# An antibody Fv against a Tepidiforma biotin carboxyl carrier protein

The target is the 3-methylcrotonyl-CoA carboxylase alpha subunit/acetyl-CoA carboxylase biotin carboxyl carrier protein from Tepidiforma, or possibly one domain of it.

Target sequence: MPNELHSPMTGTIKEVLTRPGDHIEPGRELFVVESMKMELPIEAEVAGTVAEVLVSAGERVEQGQPLLRLA

Starting Fv, with heavy (H:) and light (L:) chains each numbered sequentially: VH: QLQLQESGPGLVKPSETLTLTCTVSGGSIKERGYFWVWIRQPPGKGLEWIGHISSNEVTNYNPSLKSRVTVSVDTSKNQFSLKLNSVAATDTALYYCARARFIGGEINLDIWGQGTLVTVSS VL: QSALTQPASVSGSPGQSITISCTGTSSDVEGFNYVSWYQQHPGKAPELMIYKVSIRPSGVSDRFSGSKSGNTASLTISGLQAEDEADYYCSSTTSDFLTVFGGGTKLTVL

The predicted pose of the binder on its target:
């Protein structure tokens, strides 16, 4: 989906590093996911303005699950 | 600017333990999102992934080597190391250390050391 | 885990385009599994040429391009030059974070 960021893996959200209204650029860290004990950043791949954050810290996510929506 | 340099013995006797160290300069081994990797290449053959350690010290190993391999990090020296137990002639190879990035679900090895030849011989 | 299969060798003449294939099971290459490509000249360390199927790192010539269809990834080298003669490896990441290399392809420029 062109206006959504999806999780690249199954895991647990450790940190949410963005909020609605933020302007983001490629390379900006947006989330930290714990998977198999590793803490891995999920970065923006496109520029845009965050419309919605769809997950919270502590939430389990599946590979391919939407994490955030762009305006 | 980040550079990797392997160090260790060039010759190891059968049944002994091979220990190699990779020194990281121009960057921190603790930086989030990176893996510190060992790869080897027997003479005339392809690349074989040995294992890696993540920035938060989680290890994964090639199942074919797992019983003999330990990868560790020394953050105070900005180094990571390979121990391979009970070596045999088939462990003779060029050993590389590398940095891998995690991007979008893929681990890719973007910076490599020069490699160090290890020969297992009596 | 599954193997990544590459042809043992390919060849081409200067100026031609060639393609190197990398085939795995659907879980290793298809879907969210990405493929990277490495070039290795004799006596040198490998160099990352392509990651995420088709992205070139800074400094890699645009003569190198990558693509994927089903469980087969392809590296295409256009305008073949003598310095492209090397070994090429594909690589993928398993769902449990293991790295797998293909067997390698020797490219000869005739």
């Amino acid at each position: 989906m062109p206006n959504e960021l999806h999780s690249p893996m199954t895991g647990t959200i450790k940190e949410v590093l963005t909020r609605p209204g933020d302007h983001i650029e490629p390379g900006r860290e947006l989330f930290v996911v714990e998977s198999m004990k590793m803490e891995l950043p999920i970065e923006a791949e496109v520029a845009g303005t965050v419309a919605e954050v769809l997950v919270s810290a502590g939430e389990r996510v599946e590979q391919g699950q939407p994490l955030l929506r762009l305006a | 600017q980040l550079q990797l340099q392997e160090s260790g013995p060039g010759l190891v006797k059968p049944s002994e333990t091979l220990t190699l160290t990779c020194t990281v300069s121009g960057g921190s081994i603790k930086e989030r999102g990176y893996f510190w990797v060992w790869i080897r290449q027997p003479p005339g053959k392809g690349l074989e992934w040995i294992g890696h350690i993540s920035s938060n010290e989680v290890t994964n190993y090639n199942p074919s080597l797992k019983s003999r391999v330990t990868v560790s990090v020394d953050t105070s020296k900005n180094q990571f190391s390979l121990k391979l137990n009970s070596v045999a002639a088939t462990d003779t190879a060029l050993y590389y250390c590398a940095r891998a990035r995690f991007i979008g679900g893929e681990i890719n090895l973007d910076i490599w050391g020069q490699g160090t030849l290890v020969t297992v011989s009596s | 885990q599954s193997a990544l299969t590459q042809p043992a060798s390919v060849s081409g003449s200067p100026g031609q385009s060639i393609t190197i294939s990398c085939t795995g099971t659907s879980s290793d290459v298809e879907g969210f599994n990405y493929v990277s490509w490495y070039q290795q000249h004799p006596g040198k360390a490998p160099e990352l040429m392509i990651y995420k199927v088709s992205i070139r790192p800074s400094g890699v010539s645009d003569r190198f391009s990558g693509s994927k269809s089903g469980n087969t990834a392809s590296l295409t080298i256009s305008g073949l030059q003598a310095e492209d003669e090397a070994d090429y490896y594909c690589s993928s990441t398993t769902s449990d974070f293991l790295t797998v290399f293909g067997g390698g392809t020797k490219l000869t420029v005739l």

Nothing here is measured experimentally; structures and binding effects are computational predictions.

## The heavy-chain loops near target Met9 and Met38

If we make H:p.Phe102Leu, does the Fv lose grip on the target? Yes, its predicted grip loosens. H:Phe102, in CDR-H3, rests against target Met9 and Leu40, and with leucine the complex cannot be placed reliably. Leucine is also hydrophobic, so the size or flat face of the ring probably matters.

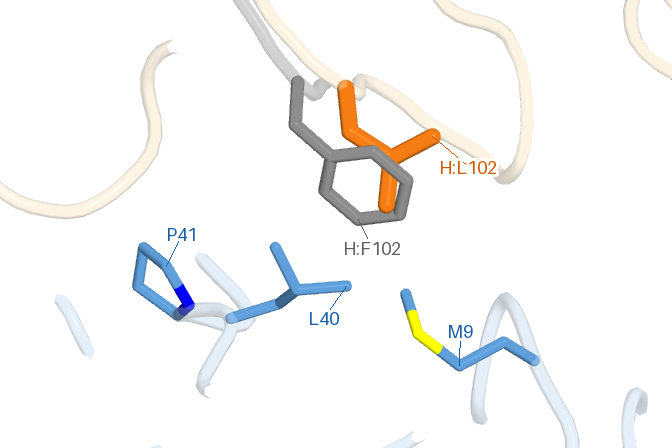
H:p.Phe102Leu, with the old side chain gray, the new one orange, and target Met9, Leu40 and Pro41 blue. Dashes in these pictures mark polar contacts in a single prediction; the text counts only contacts that most of the models share.

Does H:p.Val58Thr with H:p.Gly105Glu compromise binding relative to the starting design? Yes, predicted binding suffers badly. H:Val58 in CDR-H2 lies against target Lys37 and Met38, while H:Gly105 in CDR-H3 grazes target Pro8. No dependable pose emerges for this design. A hydroxyl in a nonpolar contact could be costly, as could a charged side chain replacing glycine, but we cannot separate them.

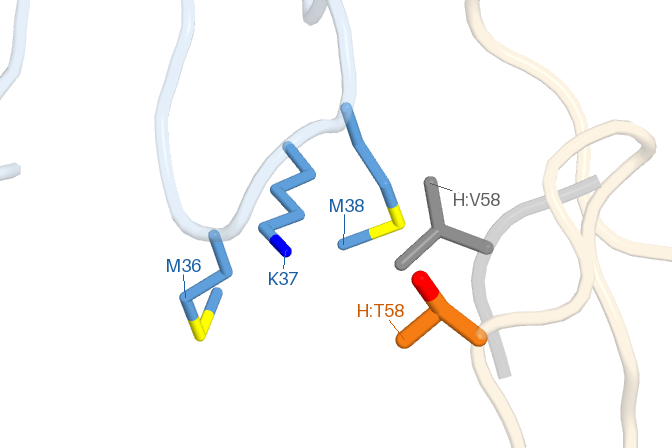
H:p.Val58Thr beside target Met36, Lys37 and Met38.

What does H:p.Phe102Pro do to the strength of the complex? It is predicted to weaken it. The ring that covers target Met9 and Leu40 is gone, and the binding geometry becomes uncertain. As with leucine, lost aromatic packing is a likely cause, and proline may also constrain the loop.

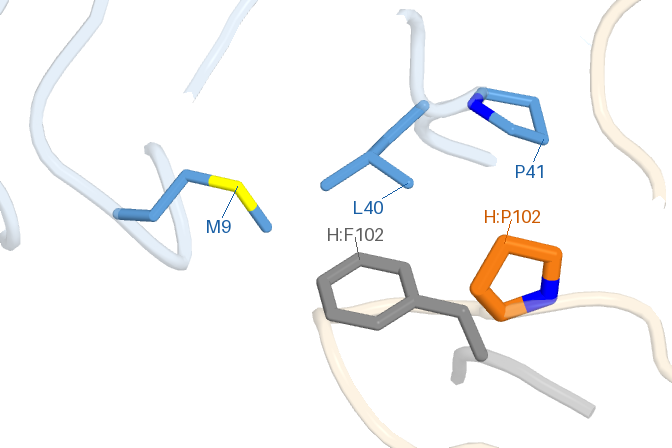
H:p.Phe102Pro with target Met9, Leu40 and Pro41.

## Aromatic residues in and around the interface

Does L:p.Tyr34Asp enhance binding? No, computed binding is essentially unaltered. Neither residue keeps a steady target contact at this CDR-L1 position, which may be why so large a chemical change is tolerated. We keep the tyrosine.

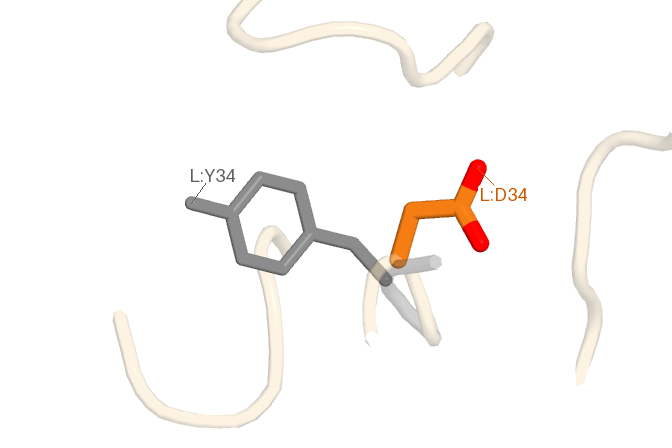
L:p.Tyr34Asp, with no target residue near enough to draw.

Up, down, or flat: where does binding go after H:p.Phe35Tyr? Far down, in the prediction. H:Phe35 in CDR-H1 sits against target Met38 and Leu40, and the tyrosine design finds no convincing pose. Only a hydroxyl is added, suggesting that this nonpolar spot lacks either the room or a hydrogen-bond partner for it.

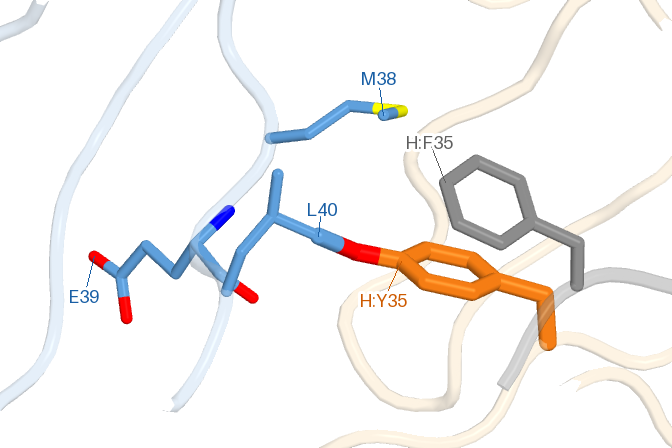
H:p.Phe35Tyr beside target Met38, Glu39 and Leu40.

Is the H:p.Phe102Asn design a stronger binder than the best design so far? No, it is predicted to be much weaker. A small polar amide replaces the ring against target Met9 and Leu40, and the pose is again unresolved. The loss exceeds that with leucine or proline, suggesting that nonpolar character helps here and an aromatic ring helps more.

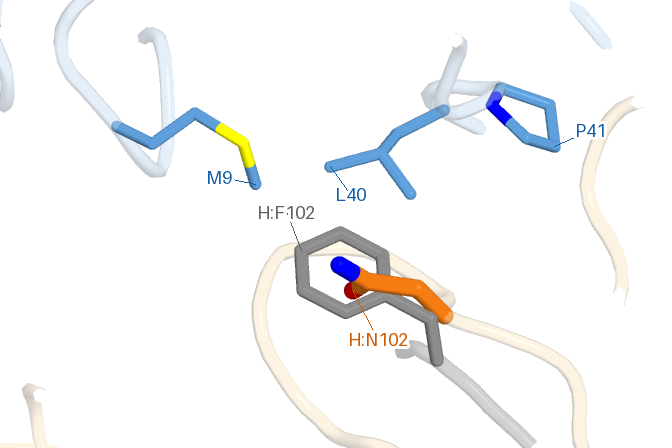
H:p.Phe102Asn with target Met9, Leu40 and Pro41.

If we make L:p.Phe97Asn, does the Fv lose grip? Yes, its modelled grip loosens. L:Phe97 in CDR-L3 spans target Ser35, Met36, Met38 and Leu40, whereas asparagine only brushes Met36. The pose also shifts: H:Arg32 trades its salt bridge with target Glu29 for one with Glu39, and H:Gly33 gains a backbone hydrogen bond to that same residue. Meanwhile H:Phe35 leaves target Leu40 and H:Val58 leaves target Lys37. The ring seems to help seat the whole Fv.

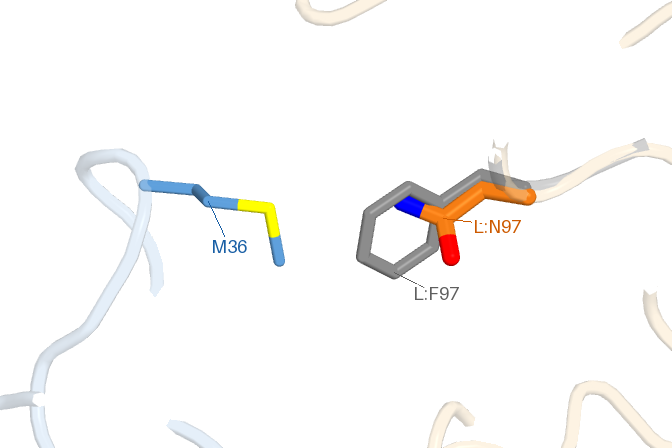
L:p.Phe97Asn near target Met36, with the old binder laid onto the new pose.

## CDR-H3 and CDR-H2

Does H:p.Gly104Ala with H:p.Leu109Phe compromise binding? No, predicted binding about matches the best design so far. Alanine skims target Pro8 and Glu45 just as glycine does, and neither H:Leu109 nor its replacement holds a target contact. The extra bulk apparently finds nothing to do, and we keep neither substitution.

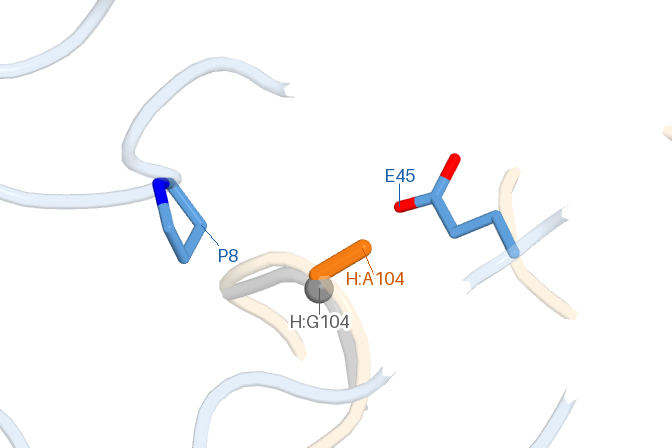
H:p.Gly104Ala near target Pro8 and Glu45.

What do H:p.Asn56Phe and H:p.Val58Asn together do to the complex? They weaken it greatly in the prediction. H:Asn56 hydrogen-bonds to the backbone of target Lys37, which a phenylalanine side chain cannot do, and asparagine is a polar substitute for valine against target Lys37 and Met38. Either change could be responsible, and there is no trustworthy pose to inspect.

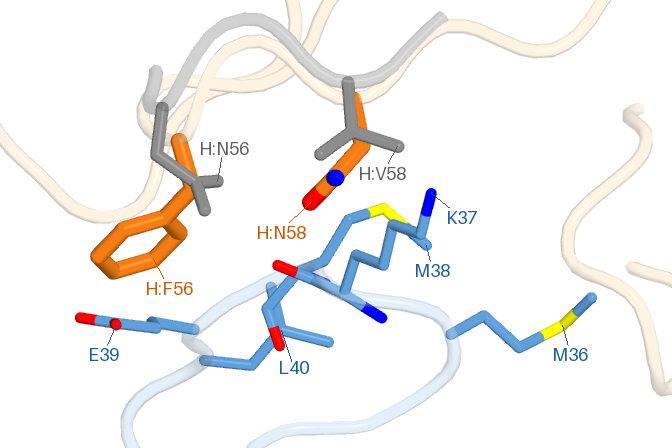
H:p.Asn56Phe and H:p.Val58Asn laid onto the earlier design's pose, beside target Met36 through Leu40.

Does H:p.Asn56Tyr with H:p.Val58Trp enhance binding? No, it sharply reduces predicted binding. The same contacts with target Lys37 and Met38 are at stake, and again the Fv has no clear placement. Large rings may not fit where compact side chains approach the target backbone, though neither substitution is tested alone.

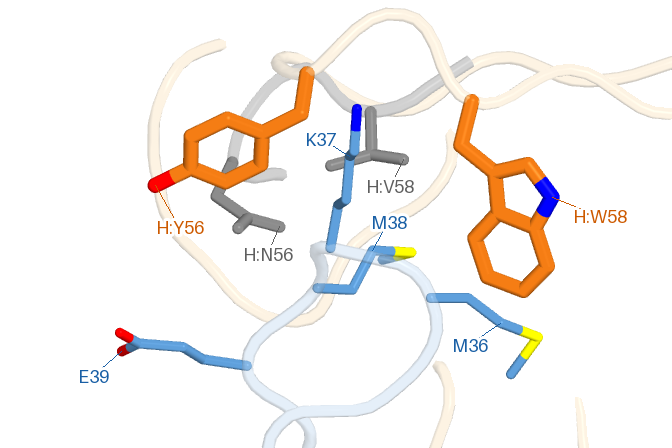
H:p.Asn56Tyr and H:p.Val58Trp beside target Met36 through Glu39.

Is binding up, down, or flat after H:p.Gly104Ser? About flat, as computed. Serine turns glycine's glancing contact with target Glu45 into a hydrogen bond. Such a bond may only repay the cost of taking both partners away from water. The starting Fv remains the best design so far.

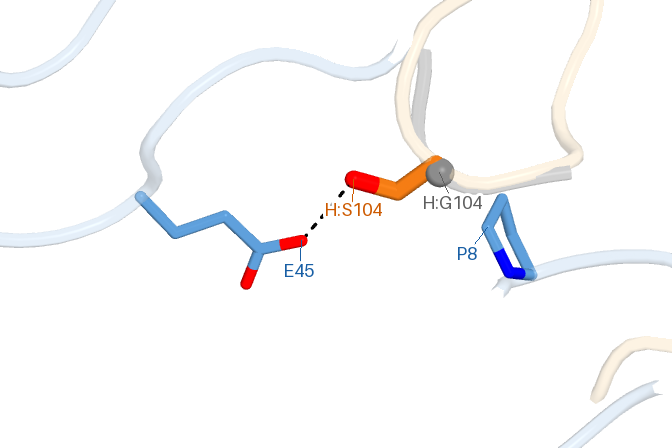
H:p.Gly104Ser with target Pro8 and Glu45.

## Around the target's Met36 and Pro8 loops

Is a design with H:p.Asn108Leu and L:p.Phe97Tyr a stronger binder than the best design so far? Yes, it is predicted to be stronger, and both substitutions go forward. L:Tyr97 retains the ring's contacts with target Ser35, Met36, Met38 and Leu40 and adds a hydrogen bond to Ser35. Neither H:Asn108 nor H:Leu108 steadily touches the target. Tyrosine offers the visible explanation, but leucine could contribute indirectly, so the credit belongs to the pair.

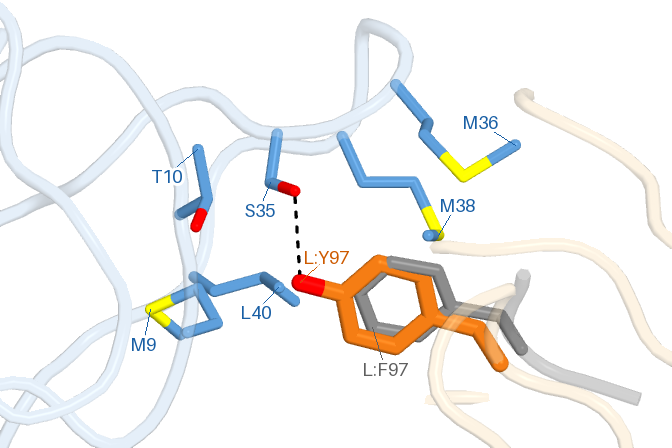
L:p.Phe97Tyr among target Met9, Thr10, Ser35, Met36, Met38 and Leu40.

If we now add H:p.Asn56Phe and L:p.Phe32Tyr, does the Fv lose grip? Yes, its predicted grip loosens greatly. In the best design so far, H:Asn56 bonds to the target Lys37 backbone and leans on target Glu39, while L:Phe32 just reaches target Gln63. The new design has no reliable pose. Each design with a ring replacing H:Asn56 fares badly, which casts suspicion on that change, although it always has a companion.

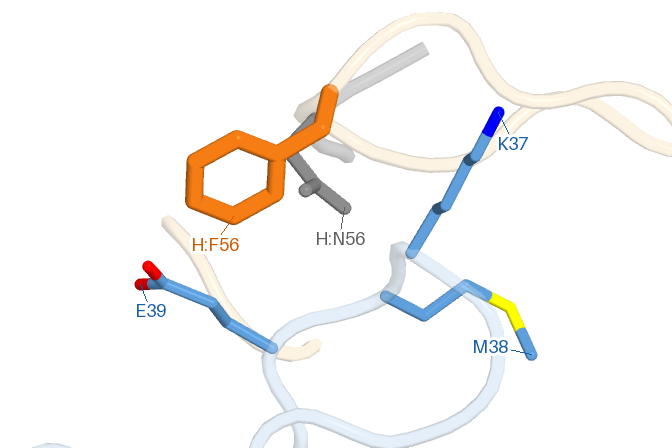
H:p.Asn56Phe beside target Lys37, Met38 and Glu39.

Does H:p.Gly105Met compromise binding relative to the best design so far? Yes, severely, according to the prediction. Glycine scarcely meets target Pro8, while methionine settles against Pro8 and Met9, so the contacts do not explain the loss. Perhaps the loop needs glycine's small size or backbone freedom, which would also fit the earlier design with glutamate here.

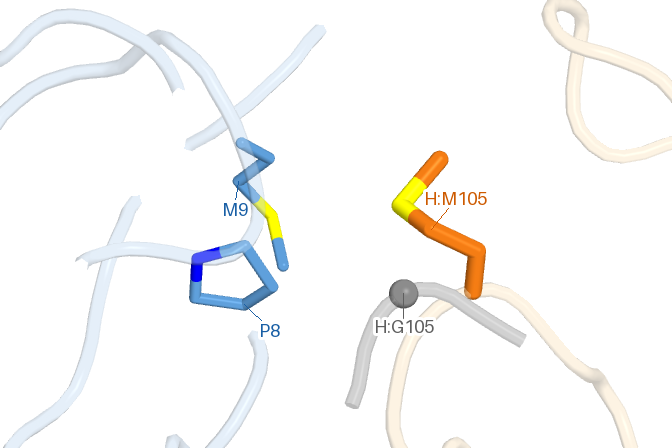
H:p.Gly105Met with target Pro8 and Met9.

## The target strand from Met38 to Pro41

What does H:p.Gly33Phe do to the strength of the complex? It strengthens the modelled complex greatly, and we carry it forward. Glycine in CDR-H1 only grazes target Pro41, whereas phenylalanine lies across target Glu29, Val32, Leu40 and Pro41. Salt bridges also appear between H:Arg32 and target Glu39 and between H:Arg101 and target Glu29. The ring probably covers a largely nonpolar patch that glycine leaves open, and may help position the charged residues.

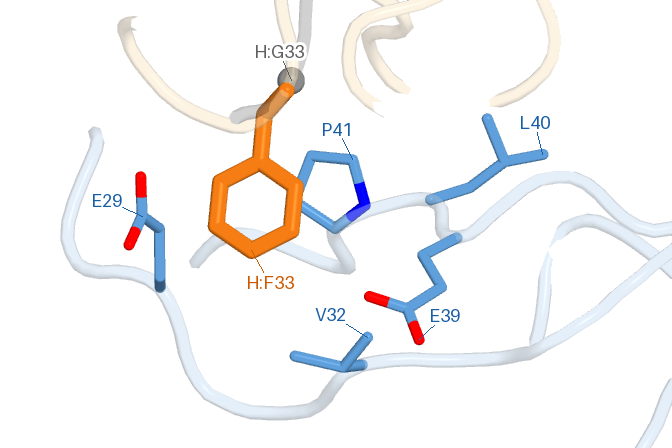
H:p.Gly33Phe among target Glu29, Val32, Glu39, Leu40 and Pro41.

Does H:p.Ser54Tyr enhance binding? Yes, it enhances predicted binding, and it joins the best design so far. Serine in CDR-H2 contacts only target Met38; tyrosine extends along Met38, Glu39 and Leu40 and hydrogen-bonds to the Glu39 backbone. H:Asn56 gives up its packing against target Glu39, while L:Lys52 gains packing against target Glu45. Tyrosine plausibly suits this strand because its ring covers surface while its hydroxyl finds a partner.

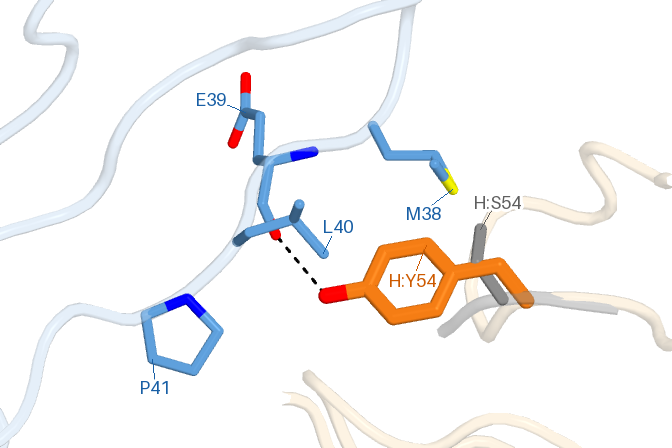
H:p.Ser54Tyr beside target Met38 through Pro41.

## The contacts at target Ser35 and Glu45

Up, down, or flat: what happens to binding after L:p.Tyr97Asn? The prediction goes far down, so tyrosine stays. The hydrogen bond to target Ser35 disappears, along with packing against target Ser35, Met36 and Leu40, leaving only Met38. Asparagine also does worse than phenylalanine here, which points to the ring's broad coverage as important.

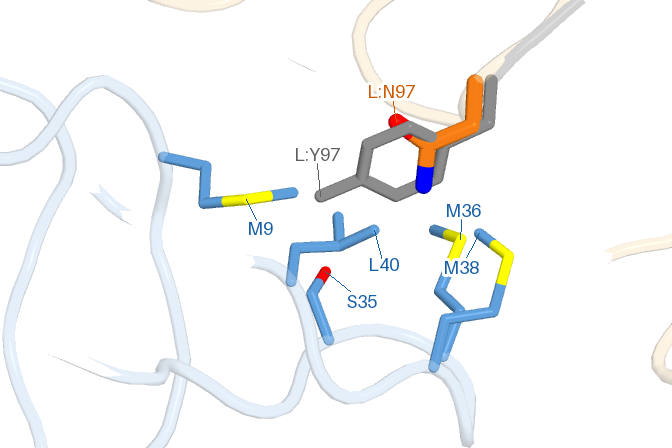
L:p.Tyr97Asn with target Met9, Ser35, Met36, Met38 and Leu40.

Does H:p.Gly104Ser, in this new background, give a stronger binder than the best design so far? No, predicted binding is about equivalent, and glycine stays. Serine again replaces faint contacts with target Pro8 and Glu45 with a hydrogen bond to Glu45. A new hydrogen bond does not by itself make a better design.

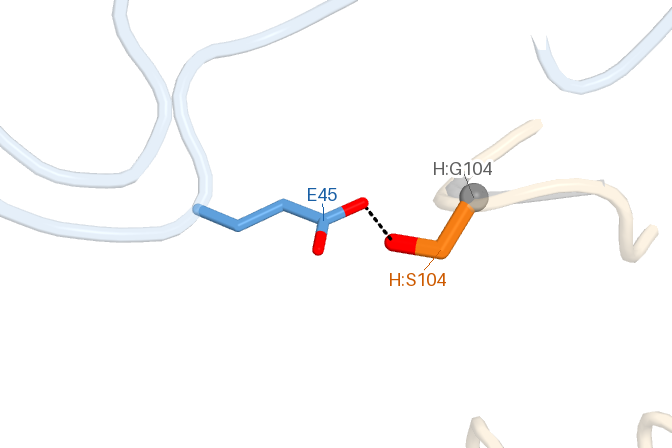
H:p.Gly104Ser beside target Glu45.

## The interface as a whole

The best design overall carries H:p.Gly33Phe, H:p.Ser54Tyr, H:p.Asn108Leu and L:p.Phe97Tyr. It is predicted to bind far better than the start, and its interface is modelled with confidence.

Final sequence: VH: QLQLQESGPGLVKPSETLTLTCTVSGGSIKERFYFWVWIRQPPGKGLEWIGHIYSNEVTNYNPSLKSRVTVSVDTSKNQFSLKLNSVAATDTALYYCARARFIGGEILLDIWGQGTLVTVSS VL: QSALTQPASVSGSPGQSITISCTGTSSDVEGFNYVSWYQQHPGKAPELMIYKVSIRPSGVSDRFSGSKSGNTASLTISGLQAEDEADYYCSSTTSDYLTVFGGGTKLTVL

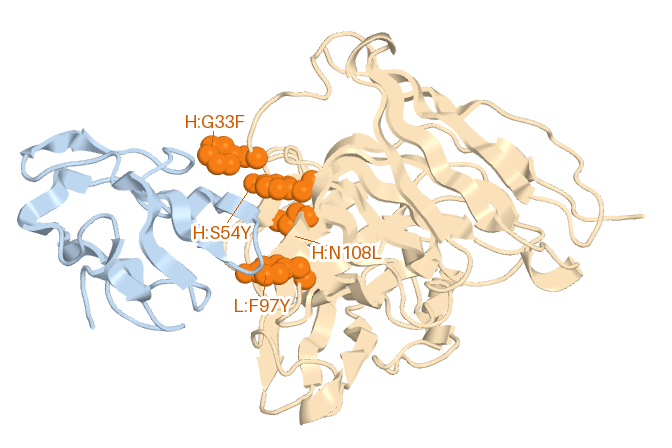
The final complex, with the target pale blue, the binder pale orange, and side chains that differ from the start as orange spheres.

So what does this target want? The predictions favor aromatic rings gathered around target Met38 and Leu40. H:Phe33, H:Phe35 and H:Phe102 supply nonpolar faces, while H:Tyr54 and L:Tyr97 combine packing with hydrogen bonds to the target's Glu39 backbone and Ser35, respectively. They also favor keeping compact H:Asn56 and H:Val58 beside target Lys37, though that evidence comes only from paired substitutions.

Around this core, positive side chains meet target glutamates: H:Arg32 pairs with Glu15 and Glu39, H:Arg101 with Glu29 and Glu43, and L:Lys52 with Glu45. These salt bridges are modelled, but no substitution tests them directly.

The predictions are largely indifferent to the changes tried at L:Tyr34, H:Gly104 and H:Leu109. They disfavor removing the aromatic ring of H:Phe102 or L:Tyr97, adding a hydroxyl to H:Phe35, and putting a long side chain in place of H:Gly105.